Mutations in a nanobody directed at a Gemmobacter CesT family protein

A binder for this site on a Tir chaperone (CesT) family protein from Gemmobacter must cover a patchwork of aliphatic side chains and prolines while accommodating the polar groups between them. All structures and outcomes described here were computed, and none was confirmed by experiment.

Target sequence: MTLEDLAQALTRAGFAGVELAPPLVYARGDGPSAPEFTATLADGVLLTQRFDVRAPEAALSDWKISQRGRLSIVNGETHLTLLVPEPDLALALPVWRGLMQAASKAAVSWRRGQRPLHGM

Starting nanobody: QVQLQESGGGLVQAGGSLRLSCAASGSLSGVIYWTWYRQAPGKQREWVATMYSGGSTYYASSVEGRFTLSRDNAKNTVYLQMNSLKPEDTAVYYCNLLQLLGEYWGQGTQVTVSS

Backbone model:
């Protein structure tokens, strides 16, 4: 699979704003105003959505038990990731859409629970 | 958990060659890709080349055919062989490593190509 093939698969799955910008493919969930995610090649396909907020440790632990994919802290931000074998990509993309919706909903709670660092 | 160190930059005449190295130390599980970027003064950072963990390589059109990525797994090092260098290749070159659970950057190495 190439990056071009990956971009084509995301477009066929109905993701908006699909843009090939190596080493990544950028896309958005439902509609052009939806949050952005990235896709790239690995041993399969790595799907990533970034949140400009730090999820609490309890949220990371709960995600690991209750949801597919992984929620982690990278450089002070929260990343939702799903690693998908190439043959499974088409069937995994509806799952990914659901995971992004769940994480976006949870991020509202993370933001309300986090103290702003502005004016420090 | 991972530290990257670039080396191999320097001053070279147009048409010359340089070999950049990006050596990684620390935990290297779950590597997704190694990428080189470059940034000239006053310009936006530019993607140069990527090696995916599966070994496939991609190059920016401005460097394809002149630059070659390679890897030494025993040394946890990725190399960028730069041939037929042009003054337009003058920049600070940055190594980037993406892992499943982390993203890391080197501090950069200066490449200067004189005419």
């Amino acid at each position: 699979m190439t990056l071009e093939d990956l971009a084509q698969a995301l477009t066929r799955a109905g993701f908006a704003g699909v843009e090939l910008a190596p080493p990544l493919v950028y896309a958005r969930g439902d509609g052009p105003s939806a949050p952005e995610f990235t896709a790239t090649l690995a041993d399969g396909v790595l799907l990533t959505q970034r949140f400009d907020v730090r999820a609490p440790e309890a949220a990371l632990s709960d995600w690991k038990i209750s949801q597919r994919g992984r929620l982690s802290i990278v450089n002070g931000e929260t990343h939702l990731t799903l690693l998908v074998p190439e043959p499974d990509l088409a069937l995994a993309l509806p799952v990914w859409r659901g995971l992004m919706q769940a994480a976006s909903k949870a991020a509202v709670s993370w933001r309300r629970g986090q103290r702003p660092l502005h004016g420090m | 958990q991972v530290q990257l160190q670039e080396s191999g930059g320097g001053l070279v005449q147009a048409g010359g060659s340089l070999r950049l190295s990006c050596a990684a130390s620390g935990s290297l599980s779950g590597v997704i890709y190694w990428t080189w970027y470059r940034q000239a003064p006053g310009k936006q950072r530019e993607w140069v080349a990527t090696m995916y963990s599966g070994g496939s390589t991609y190059y920016a059109s401005s460097v394809e055919g002149r630059f070659t990525l390679s890897r030494d797994n025993a040394k946890n090092t990725v190399y960028l062989q730069m041939n037929s260098l042009k003054p337009e290749d003058t920049a600070v070159y940055y190594c980037n490593l993406l892992q499943l659970l982390g993203e890391y950057w080197g501090q950069g190495t200066q490449v200067t190509v004189s005419s």

Numbering runs sequentially along each chain and follows no antibody scheme. Initially, the binder's I32 (CDR1) lay against target A42 and L46, and its Y33 against target P23, L24 and T40. Framework W47 met target P22, while T50 (CDR2) met target P23. Each candidate was made from, and compared with, the parent sequence, meaning the best design up to that point.

Per the model, binding after W34M (CDR1) and Y58M (CDR2) moved upward. Y58 had hydrogen-bonded to the backbone of target L3, whereas M58 rested against L3 and P22, nonpolar partners suited to its flexible chain. Binder Y52 lost contact with L3. Position 34 made no lasting target contact in either form, though an indirect contribution remained possible. Both mutations were carried forward.

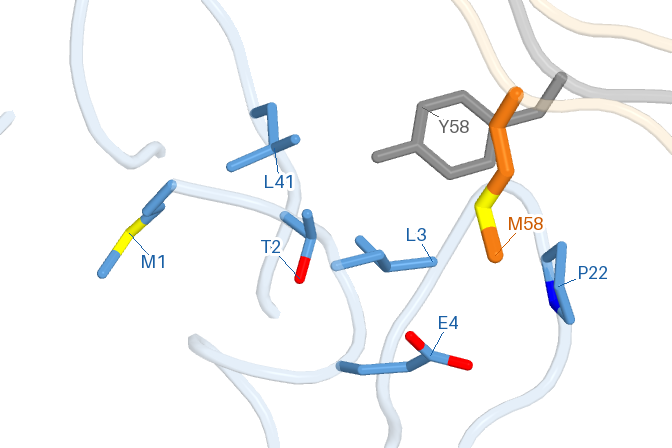
Y58M near target L3 and P22, with the old side chain gray, the new one orange and target residues blue. Each close-up shows one of several predicted models, with close polar atoms joined by dashes; the text counts only contacts that most of the models share.

The binder bearing Y33M and L101I (CDR3) was predicted to underperform the parent sequence badly. M33 still reached target P23 and L24, but binder Y52 no longer lay against P23. L101 had grazed target S72, I73 and V74, and I101 brushed only V74. Methionine may have been a poor substitute for a flat ring. Neither mutation was kept.

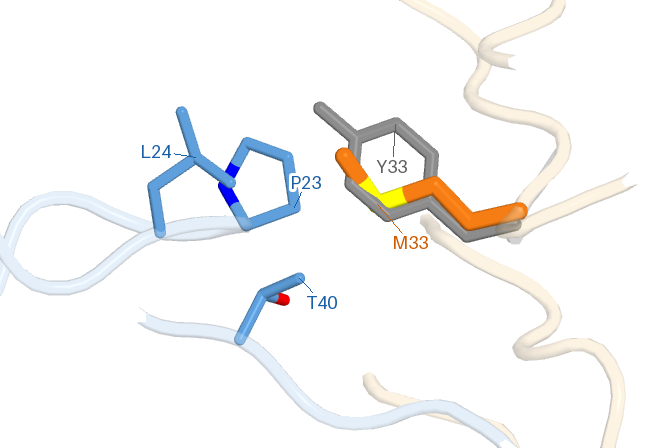
Y33M beside target P23, L24 and T40.

For M58R with L98F (CDR3), the computed verdict was worsened binding. R58 formed a salt bridge with target E4 and retained P22 but gave up L3. F98 lightly touched target L46, where leucine had made no lasting contact. The ion pair, perhaps weakened by solvent exposure, did not carry this candidate, which was dropped.

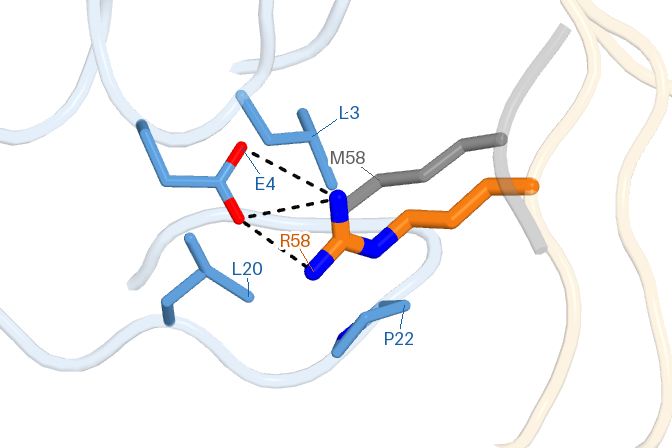
M58R among target L3, E4 and P22.

Introduced into the parent sequence, I32D and L101R produced a large loss in predicted binding. The model could not place this binder reliably, so its contacts were unknown. I32 had lain against target L46 and L101 near V74, and charges beside these nonpolar groups would plausibly be costly to desolvate. The pair was discarded.

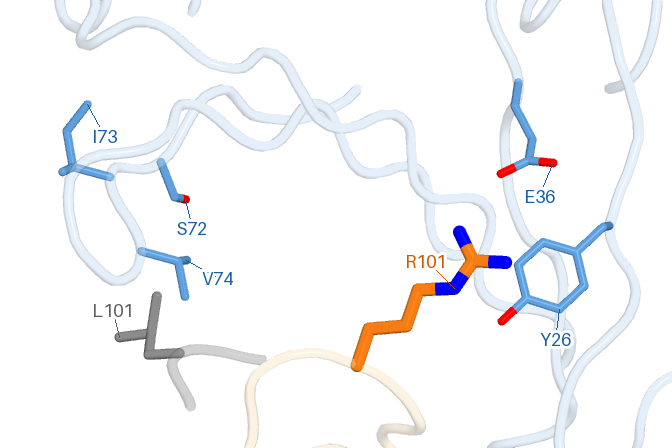
L101R laid onto the parent's pose, near target S72, I73 and V74.

When Y52I (CDR2) and G102I (CDR3) were applied, modelled binding weakened sharply, and no dependable pose emerged. Y52 had covered target P23 and L41 and hydrogen-bonded to the P23 backbone, a bond that an isoleucine side chain cannot make. Added bulk at G102, which had skimmed target V74, may also have interfered. The parent sequence stood.

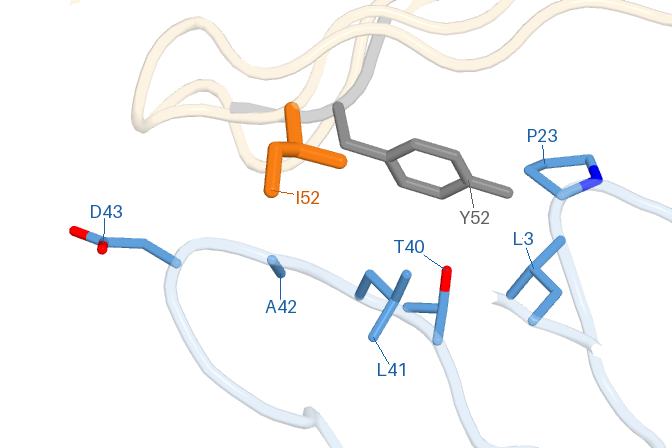
Y52I with target L3, P23, T40 and L41.

With T57L (CDR2) and M58E, predicted binding came out far weaker than for the parent sequence. Position 57 stayed clear of the target. E58 hydrogen-bonded to the backbone of target L3 but lacked methionine's nonpolar contacts with L3 and P22, and binder Y52 lost its bond to P23. As in the first candidate, nonpolar contact here seemed worth more than a backbone bond. Both mutations were rejected.

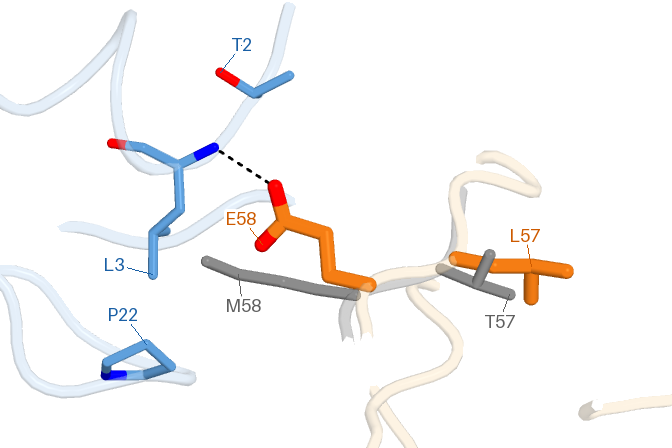
M58E and T57L near target T2, L3 and P22.

Modelled binding moved downward after Y33L and S53R (CDR2). L33 lay against target P23 and T40 but lost L24, possibly for lack of tyrosine's reach. S53 had grazed target A42 and D43, while R53 only brushed D43 and formed no salt bridge with it. Neither was retained.

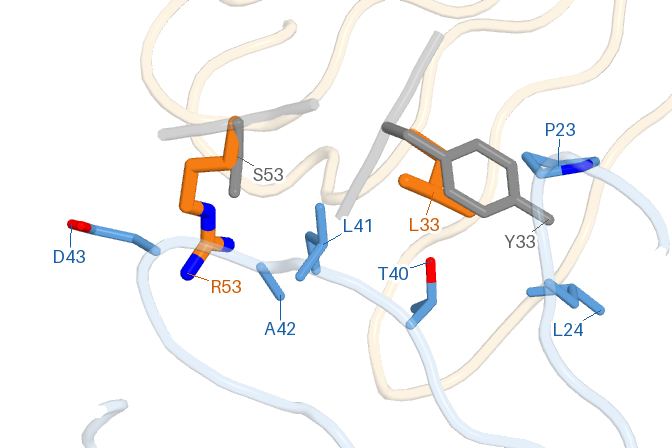
Y33L and S53R with target P23, L24, T40, A42 and D43.

The candidate bearing Y33R and S56N (CDR2) fell far short of the parent sequence in predicted binding, and its placement was uncertain. S56 had only skimmed target L41. The likelier cause was exchanging the ring that covered target P23 and L24 for a charged chain, although the pairing left this unproven. The candidate was set aside.

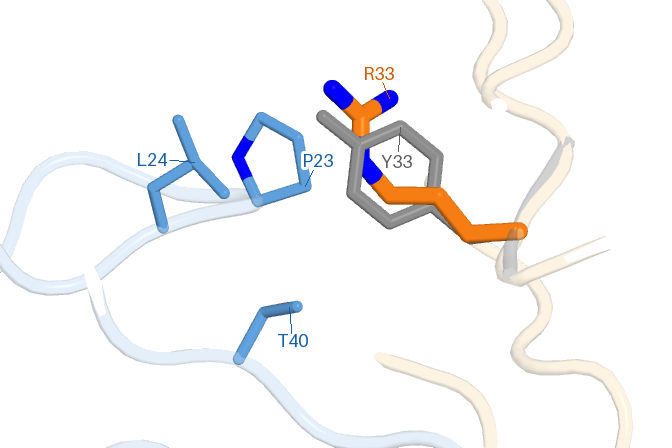
Y33R laid onto the parent's pose, beside target P23, L24 and T40.

The computed verdict on G30N (CDR1) with Y52W was improved binding. W52 kept target P23 and L41, added L3, and hydrogen-bonded to T40 in place of tyrosine's bond to the P23 backbone. The indole offers a broader face while retaining a hydrogen-bond donor, which could explain the gain. Position 30 had no persistent target contact before or after, and its share was not isolated. Both mutations entered the parent sequence.

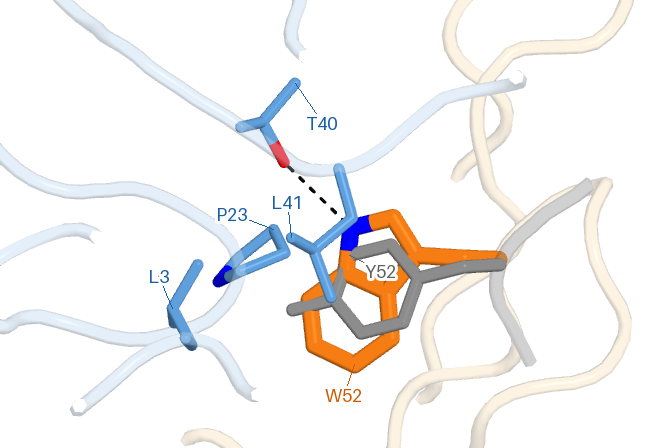
Y52W among target L3, P23, T40 and L41.

Introducing Y33I and M58I produced a steep loss in predicted binding and left no trustworthy pose. Y33 had spanned target P23, L24 and T40, and M58 had reached L3 and P22. Short, branched isoleucine probably reproduced neither shape well, despite being hydrophobic. Neither mutation was adopted.

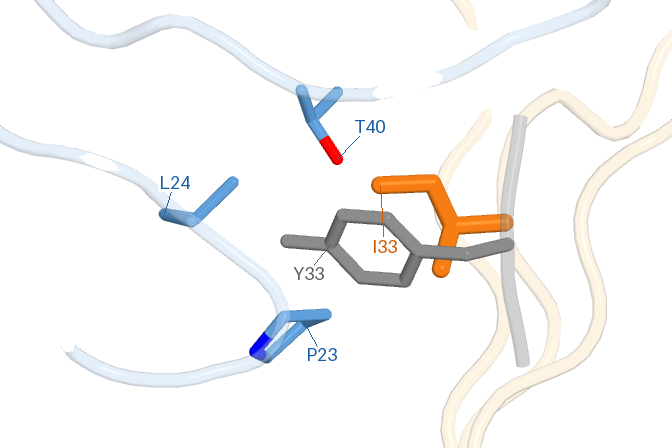
Y33I next to target P23, L24 and T40.

When W52L and L101G were applied, binding was expected to weaken greatly, and the binder could not be positioned with confidence. Leucine lacked both the area with which W52 covered target L3, P23 and L41 and its donor for T40. L101 had made only glancing contact with target S72 and V74. The parent sequence was unchanged.

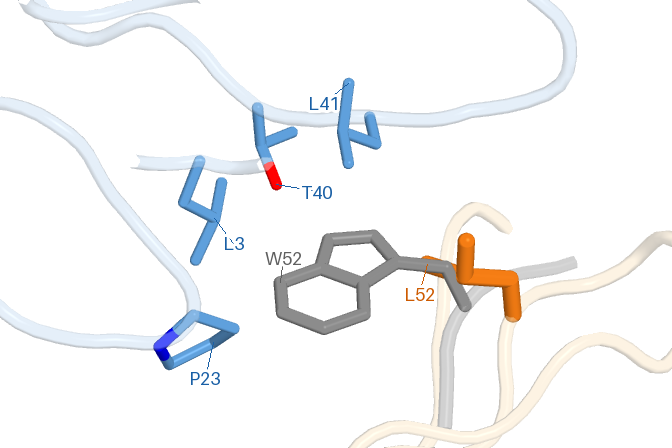
W52L with target L3, P23, T40 and L41.

With S53F and L101G, predicted binding came out stronger than for the parent sequence. F53 made no lasting contact, losing serine's light touch on target A42 and D43. G101 skimmed target S72, I73 and V74, and the backbone of binder E103 gained a hydrogen bond to target N75, while M58 lost L3. Glycine may have let CDR3 settle against this strand, though F53 could also have contributed. Since both candidates shared L101G, the preceding loss pointed toward W52L. S53F and L101G were carried forward.

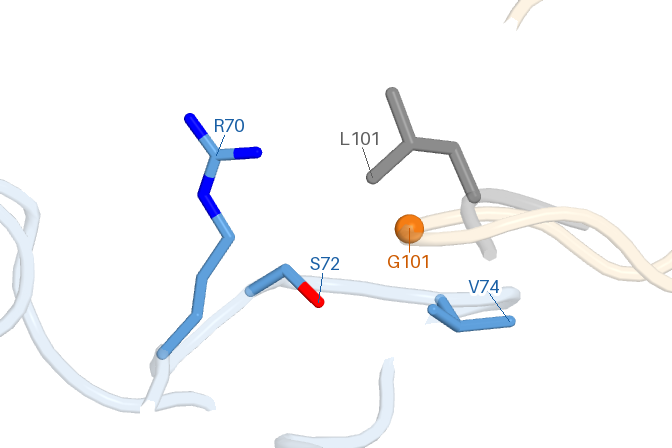
L101G near target R70, S72 and V74.

Per the model, binding after M58E and E103Q (CDR3) dropped steeply, with no reliable pose. Glutamate again replaced the methionine lying against target P22. E103 had bonded to target N75 through its backbone, which glutamine shares, so that contact offered no obvious explanation. The pair was dropped.

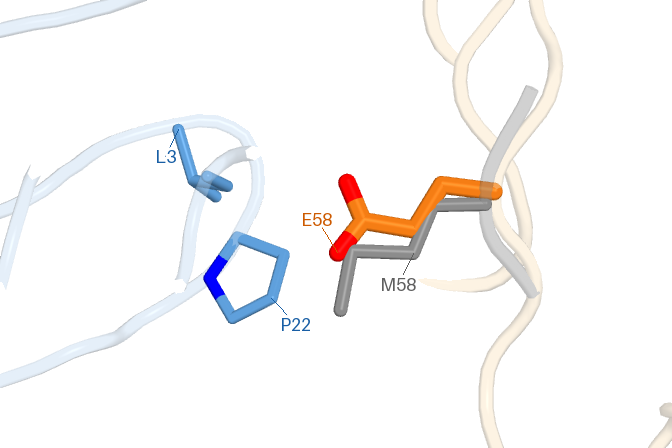
M58E laid onto the parent's pose, near target L3 and P22.

The binder bearing T50Y and W52L was predicted to perform far below the parent sequence, and its pose was unresolved. W52L again removed the indole, which by then hydrogen-bonded to both target T40 and the L41 backbone. Tyrosine may also have crowded target P23, where the small T50 had fitted. Neither was kept.

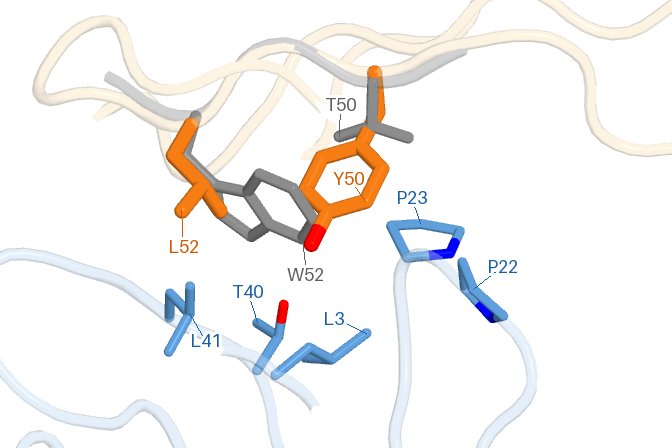
W52L and T50Y laid onto the parent's pose, with target P22, P23, T40 and L41.

For T50I with G101V, the computed verdict was much worse binding, without a credible placement. I50 added bulk and removed a hydroxyl beside target P23. V101 put a branched side chain where glycine had approached target S72, I73 and V74, possibly restricting the loop. Both were discarded.

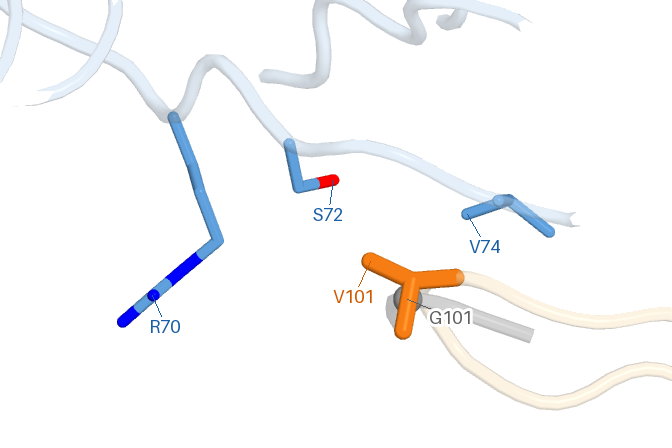
G101V near target R70, S72 and V74.

Introduced together, I32L and E103D produced a large loss in predicted binding, and the model found no convincing pose. I32 had fitted against target A42 and L46, and E103 had supplied the backbone bond to target N75. These contacts did not explain so large a response to conservative changes. The parent sequence was retained.

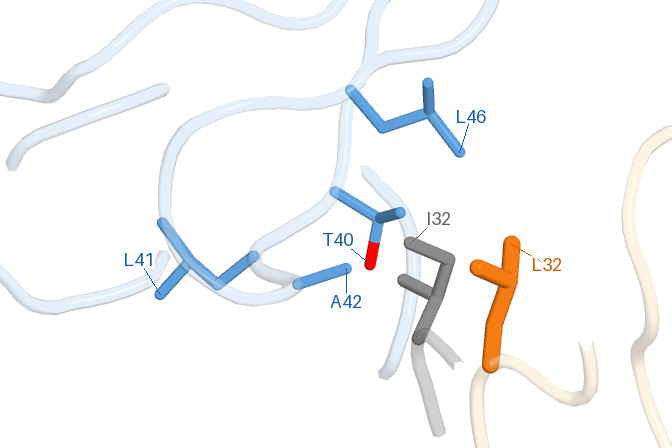
I32L beside target A42 and L46.

The best design overall was the twelfth candidate, carrying G30N, W34M, Y52W, S53F, Y58M and L101G. Its interface was modelled with confidence, and its predicted binding was far better than at the start.

Final nanobody: QVQLQESGGGLVQAGGSLRLSCAASGSLSNVIYMTWYRQAPGKQREWVATMWFGGSTMYASSVEGRFTLSRDNAKNTVYLQMNSLKPEDTAVYYCNLLQLGGEYWGQGTQVTVSS

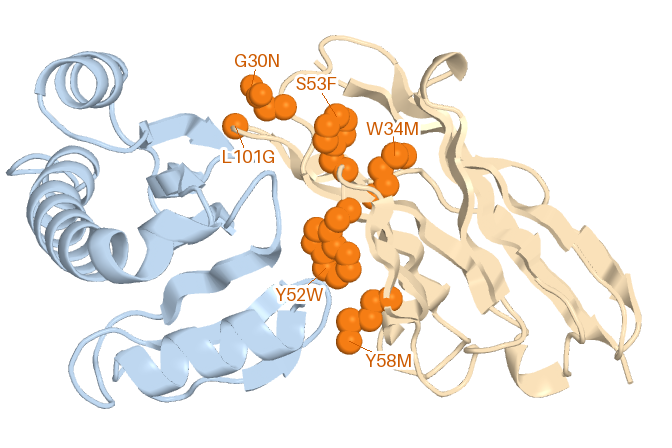
The whole final complex, with the target pale blue, the binder pale orange and side chains that differ from the start as orange spheres.

For this target, the predictions favored binder aromatics around target P23: tyrosine at 33, extending to L24 and T40, and tryptophan at 52, covering L3 and L41 while hydrogen-bonding to T40 and the L41 backbone. Binder W47 and a flexible, nonpolar M58 covered target P22, a small T50 adjoined P23, and binder I32 and L100 met target L46. In CDR3, the favored arrangement had glycine at 101 and the backbone of 103 bonded to target N75. The predictions argued against losing the ring at 33 or 52, placing charge at 32 or 58, and enlarging 50 or 102, although each of these was tested only alongside another mutation.